The target is an OmpA family protein from Campylobacter ureolyticus, possibly a single domain of it: MKTKKTQSIELSSDFLFKFASANLSQNGKNEISNLVNKFGKENIKDILVVGHTDLIGSDESNLILSQKRANSVKNEFVKNGISSSKITTKGAGESEPVKECDSSLAKNKLIECLAPNRRVNVDITTY

The starting binder is an antibody Fv: VH: QVQLQQPGTDLVKPGASVKLSCKASGYTSTSGHFHWVKQRPGQGLEWIGNILRAYSYINQNEKFKNKATLTVDKSSSTAYMHLSSLTSEDSAVYYCAISQRRQHYWGQGTTLTVSS VL: DIVMTQSQKFMSTSVGDRVSVTCKASQNIDLFIAWYQQKPGQSPKALIYSPNIRYSGVPDRFTGSGSGTDFTLTISDVQSEDLTEYFCEQLYGDDHTFGGGTKLEIK

The site centers on a loop, L55 to S58, and the helix after it, which presents acidic D59 and E60, hydrophobic L63 and I64, and basic K68. Alongside lie loop residues from E94 to S103 and helical residues from K107 to L114. VH covers the loops and D59, while VL lies along the first helix.

Binder residues carry a VH or VL label and are numbered sequentially along each chain; unlabeled residues are the target's. All structures and binding effects here are computed predictions, not measurements. Each design is built on, and compared with, the best so far, called the baseline.

## Design 1: CDR-H3 arginines

The sequence containing VH R101->S/R102->G is predicted to bind more tightly, and becomes the baseline. Both positions hydrogen bond to D59 through their backbones, so those bonds survive without the arginines. Packing against L63 is lost, and VH Y57 gains a hydrogen bond to K107 as VH K74 loses one to S103. Small residues may let the loop settle more comfortably against D59.

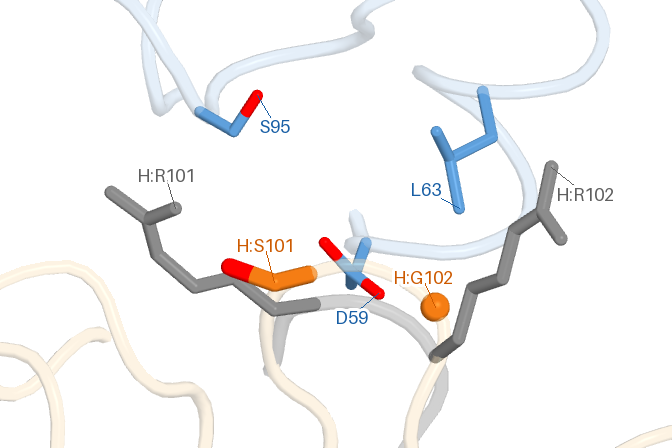
VH R101->S/R102->G near D59, L63 and S95, with old side chains in gray, new ones in orange and target residues in blue. Throughout, dashed lines are the polar contacts of just the one model drawn; the text follows the consensus of the predictions, so the two can differ.

## Design 2: VH 35 and 101

VH H35->F/S101->L weakens predicted binding. VH L101 keeps the backbone bond to D59 and reaches S95, but VH F35 loses the histidine's faint contact with S58, and VH S31 leaves L55. Even new hydrogen bonds from VH S99 to D59 and E60 do not rescue the pair.

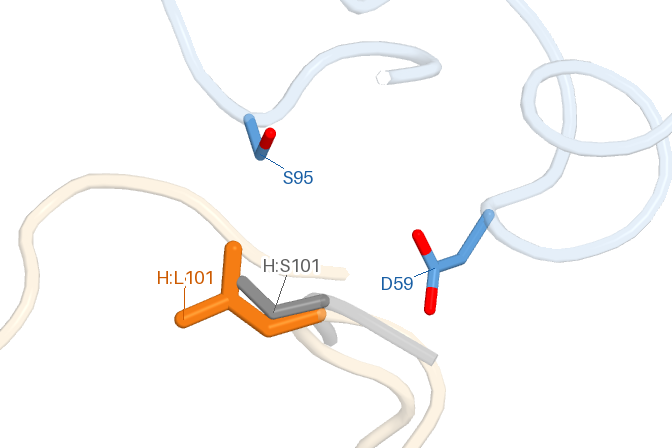
VH S101->L beside D59 and S95.

## Design 3: Both third loops

For VH Q100->R/VL L91->Q, the computed outcome is a large loss. Previously, VH Q100 grazed D59 and the backbone of VL L91 bonded to S61. The variant cannot be placed reliably on the target, so there are no new contacts to explain the result.

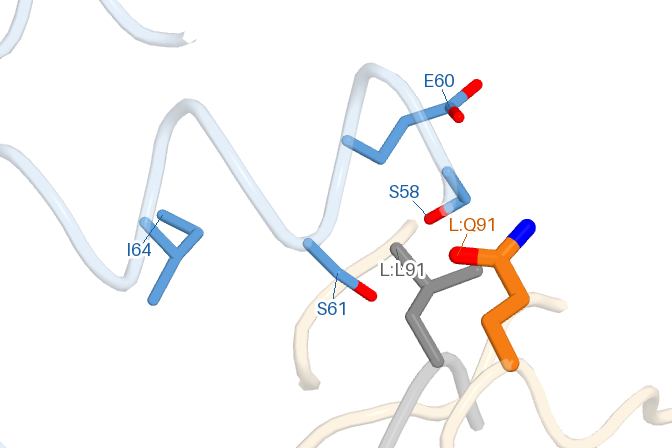
VL L91->Q with S58, E60, S61 and I64.

## Design 4: Both second loops

With VH L52->I/VL S50->N, the antibody is expected to bind more loosely. VH I52 packs on L55 as the leucine did, while VL N50 keeps I64 and adds a hydrogen bond to the E60 backbone. The cost may lie elsewhere: VL Y49 loses I64, VL D30 stops packing on K68, and VH Y57 loses its bond to K107.

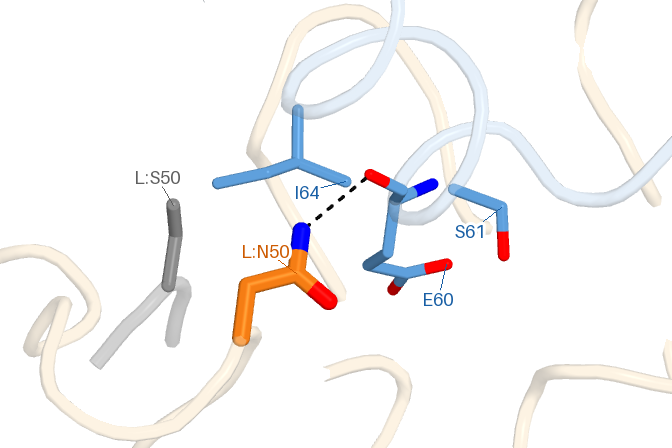
VL S50->N beside E60, S61 and I64.

## Design 5: VH 50 and VL 49

VH N50->L/VL Y49->M has little effect on predicted binding, so the baseline stays. The methionine covers E60, L63 and I64 just as the tyrosine did, suggesting that a long hydrophobic side chain can replace the ring. VH L50 turns a glancing contact with S58 into packing, but gains and losses elsewhere, including the loss of the VL L91 bond to S61, may cancel out.

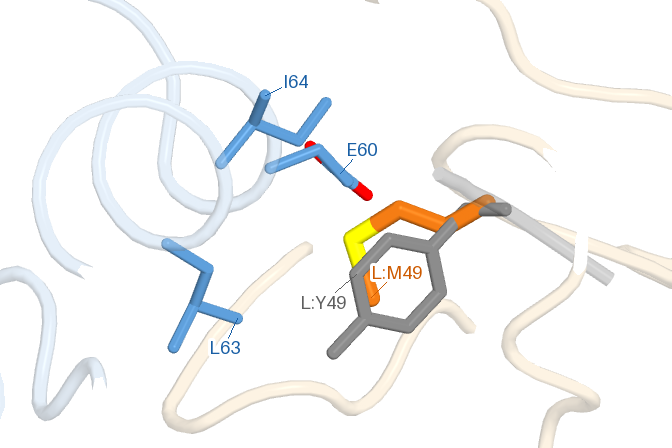
VL Y49->M against E60, L63 and I64.

## Design 6: CDR-L1

The modelled result for VL F32->Y/I33->V is a wash, and neither substitution is kept. The tyrosine holds S61 and I64 but gives up L65, while the valine loses a marginal contact with I64. VH Y57 also loses its bond to K107. Keeping an aromatic ring on the helix may be what matters.

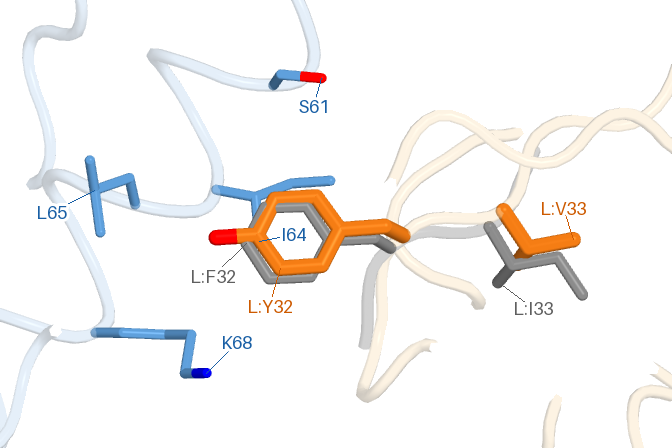
VL F32->Y/I33->V near S61, I64, L65 and K68.

## Design 7: Across the VH loops

The sequence carrying VH L52->I/Y55->W/S101->F is predicted to bind less tightly. The tryptophan still packs on L55, C101, S103 and L110, but loses L114 and the tyrosine's hydrogen bond to the C101 backbone. VH I52 retains L55, VH F101 adds S95, and VH H33 stops packing on D59. Larger rings bring no evident benefit in this combination.

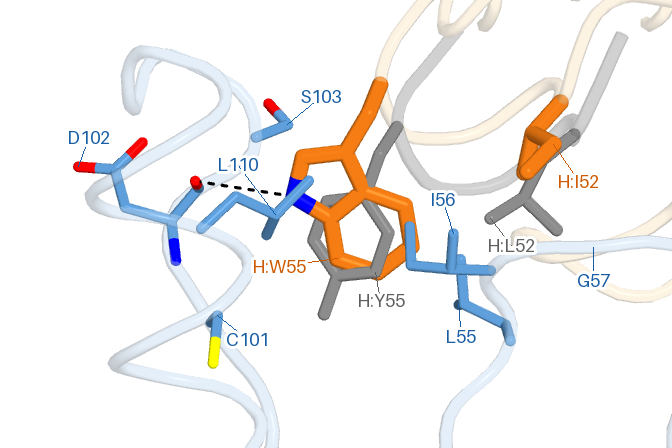
VH Y55->W/L52->I with L55, C101, S103 and L110.

## Design 8: VH 50 and 99

VH N50->Q/S99->N reduces computed binding. Both original residues only brushed the target. Now the glutamine bonds to the G57 backbone and packs on S58, and the asparagine packs on D59 and bonds to E60. VL Y49 loses I64, however. New polar contacts must repay the cost of shedding water, and these may not.

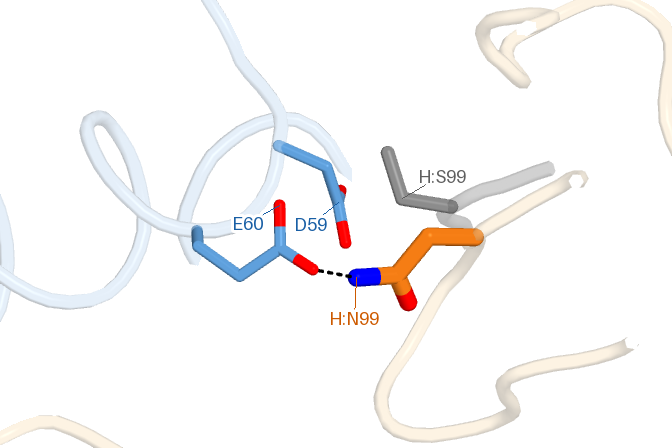
VH S99->N next to D59 and E60.

## Design 9: VH 57 and VL 49

Against the baseline, VH Y57->W/VL Y49->P is a large predicted loss. The tryptophan keeps I56 and K107 and extends to L110 and I111, though without the hydrogen bond to K107. The proline retains only L63, leaving E60 and I64. Lost helix coverage, or a proline-distorted framework, could outweigh the broader VH contact.

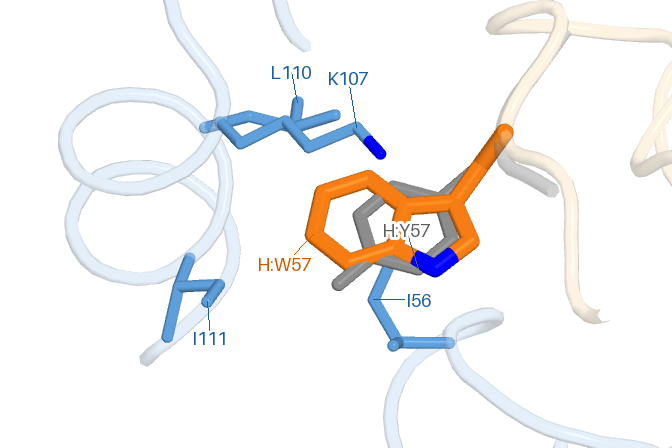
VH Y57->W with I56, K107, L110 and I111.

## Design 10: CDR-H2

With VH Y55->F/Y57->F/N59->T, the model gives looser binding. Removing the tyrosine hydroxyls leaves most packing intact but removes the bonds to K107 and the C101 backbone. VH F55 also loses L114, and VH T59 drops a faint contact with G57. The hydroxyls are plausible contributors, though this design cannot separate them.

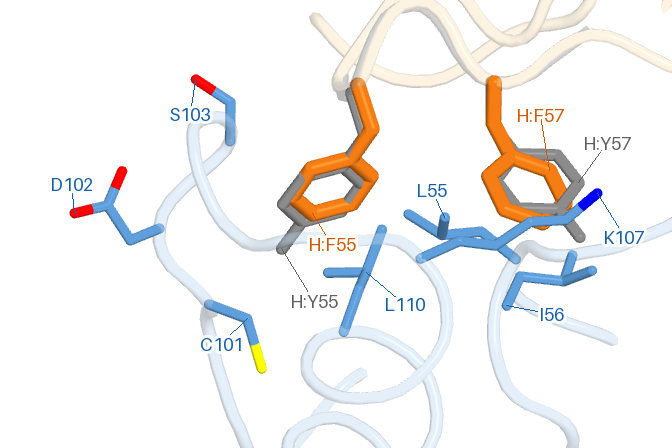
VH Y55->F/Y57->F near L55, I56, C101, K107 and L110.

## Design 11: VH 59 and VL 96

VH N59->M/VL H96->F improves predicted binding, and both substitutions enter the baseline. The asparagine only skimmed G57, and the histidine S58 and S61. Now methionine packs on G57 and phenylalanine on S58. These small target residues leave the loop accessible, and sizable nonpolar side chains probably fill the space beside it better.

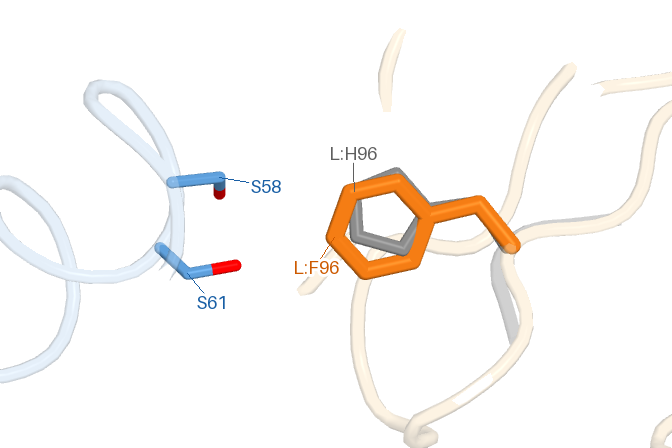
VL H96->F beside S58 and S61.

## Design 12: VH 33 and VL 96

The computed outcome of VH H33->Y/VL F96->I is a steep loss, with no trustworthy model of the complex. In the baseline, VH H33 bonds to E94 and the backbones of L55 and G57 while packing on S58, D59 and E94; VL F96 packs on S58. Tyrosine is unlikely to reproduce the compact histidine's network, but either substitution could be responsible.

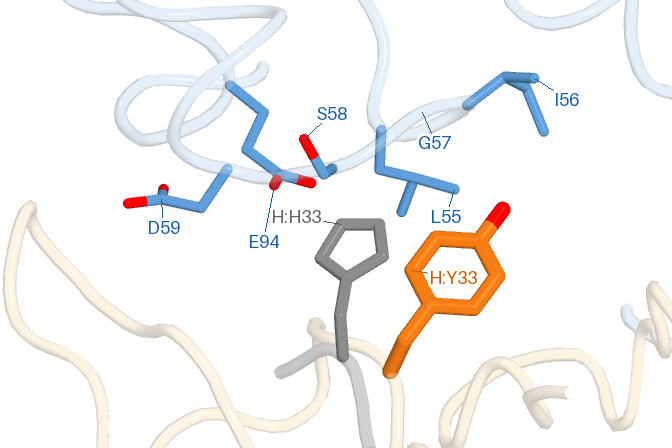
VH H33->Y with L55, G57, S58, D59 and E94.

## Design 13: VL 49 and 50

The sequence with VL Y49->N/S50->P is expected to bind far more loosely. The proline touches I64 as the serine did, but the asparagine keeps only E60, abandoning L63 and I64. VL Y55 also loses its bond to E60. Comparing methionine, proline and asparagine at VL 49 suggests that it needs enough reach to span this patch.

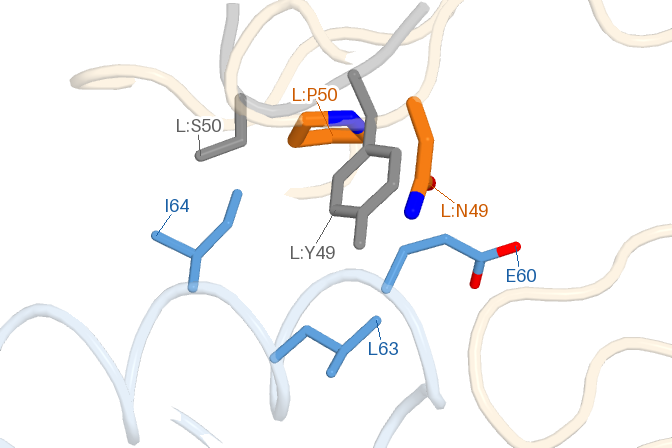
VL Y49->N/S50->P against E60, L63 and I64.

## Design 14: Two tyrosines and a leucine

VH Y57->F/VL Y55->F/VL L91->I leaves predicted binding about the same and is not adopted. VH F57 preserves packing on I56 and K107; the tyrosine's bond to K107 is already absent in this baseline. VL F55 still packs on E60 but cannot bond to it. VL I91 keeps E60 and the backbone bond to S61 and adds I64, perhaps offsetting that loss.

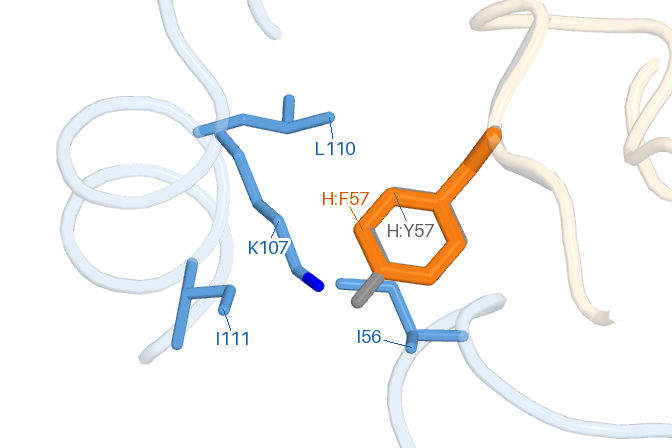
VH Y57->F with I56, K107, L110 and I111.

## Design 15: CDR-H3 serines

For VH S99->N/S101->T, the prediction is a loss. The asparagine turns slight contacts into packing on D59 and E60 and a bond to E60, while the threonine keeps the backbone bond to D59 and adds S95. The contacts alone do not explain the result, though it fits a preference for small residues in this loop.

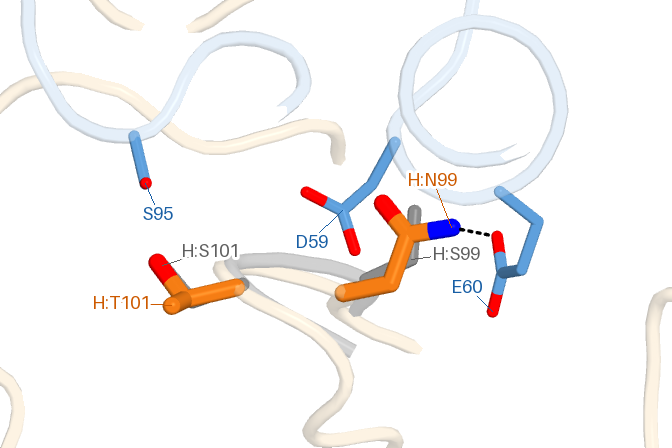
VH S99->N/S101->T near D59, E60 and S95.

## Design 16: Both positions 31 and VL 91

The sequence containing VH S31->Q/VL L31->D/VL L91->I is modelled to bind more tightly, and becomes the baseline. The longer VH Q31 keeps L55 and reaches S95, packing on it and bonding to its backbone. VL 31, which hardly met I64, now forms a salt bridge with K68, taking over from VL D30. VL I91 again adds I64. Reach, charge pairing and packing may all contribute.

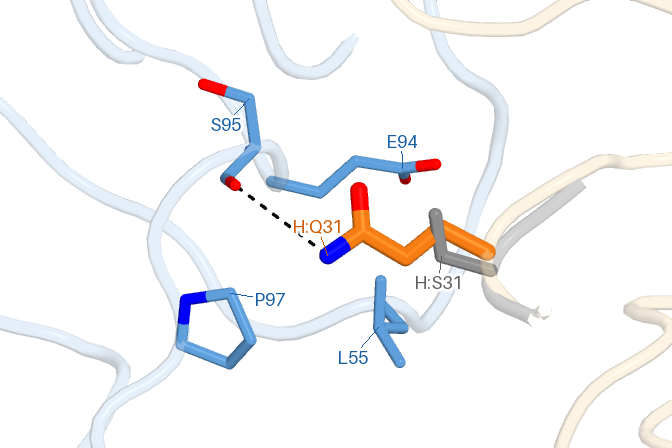
VH S31->Q with L55, E94, S95 and P97.

## Design 17: VH 55, VH 99 and VL 32

VH Y55->H/VH S99->N/VL F32->L sharply weakens predicted binding. The histidine keeps the C101 backbone bond but loses L110 and L114, and the leucine keeps S61 and I64 but loses K68. VH N99 again bonds to E60, while VH Q31 loses L55 and S95. The smaller replacements for the aromatics probably cover too little of the site.

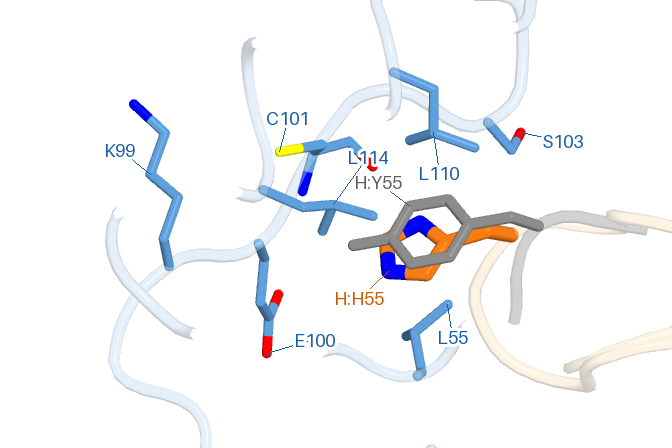
VH Y55->H with L55, C101, S103, L110 and L114.

## The resulting antibody

Design 16 is the best overall, with a confidently modelled interface and predicted binding far better than the start. It carries VH S31->Q/N59->M/R101->S/R102->G and VL L31->D/L91->I/H96->F.

Its sequence is: VH: QVQLQQPGTDLVKPGASVKLSCKASGYTSTQGHFHWVKQRPGQGLEWIGNILRAYSYIMQNEKFKNKATLTVDKSSSTAYMHLSSLTSEDSAVYYCAISQSGQHYWGQGTTLTVSS VL: DIVMTQSQKFMSTSVGDRVSVTCKASQNIDDFIAWYQQKPGQSPKALIYSPNIRYSGVPDRFTGSGSGTDFTLTISDVQSEDLTEYFCEQIYGDDFTFGGGTKLEIK

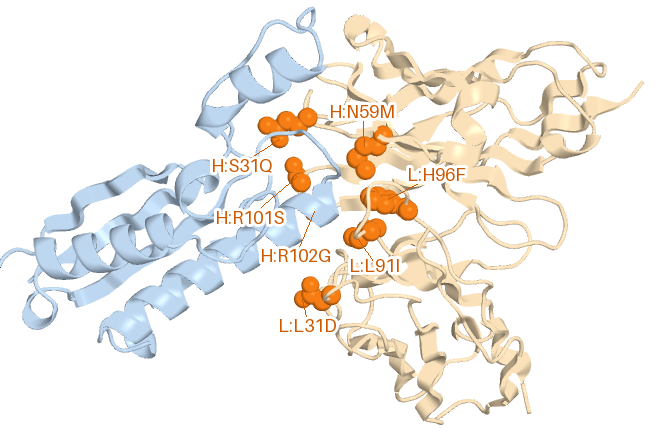
The final complex, with the target in pale blue, the binder in pale orange and side chains that differ from the start as orange spheres.

## What this target wants

Because the substitutions came in groups, preferences at single positions are inferences. Around the L55 to S58 loop, the predictions favor histidine at VH 33, bonding to G57 and E94, with leucine at VH 52 and sizable nonpolar residues at VH 59 and VL 96. Glutamine at VH 31 reaches S95. Tyrosine suits VH 55, where it combines a bond to the C101 backbone with packing out to L114, while VH 57 appears to accept tyrosine or phenylalanine.

At the helix, they favor small residues at VH 99, 101 and 102, with the latter two bonding to D59 through their backbones, and retain VH H104 as a partner for E60. The surface around I64 suits an aromatic at VL 32, tyrosine or methionine at VL 49, and isoleucine or leucine at VL 91. An aspartate at VL 31 complements K68.

The predictions argue against enlarging the CDR-H3 serines, replacing VH H33 or VH Y55, and putting short residues or proline at VL 49. Extra contacts are not enough by themselves: VH S99->N bonds to E60 each time, yet every design containing it is predicted to bind more weakly.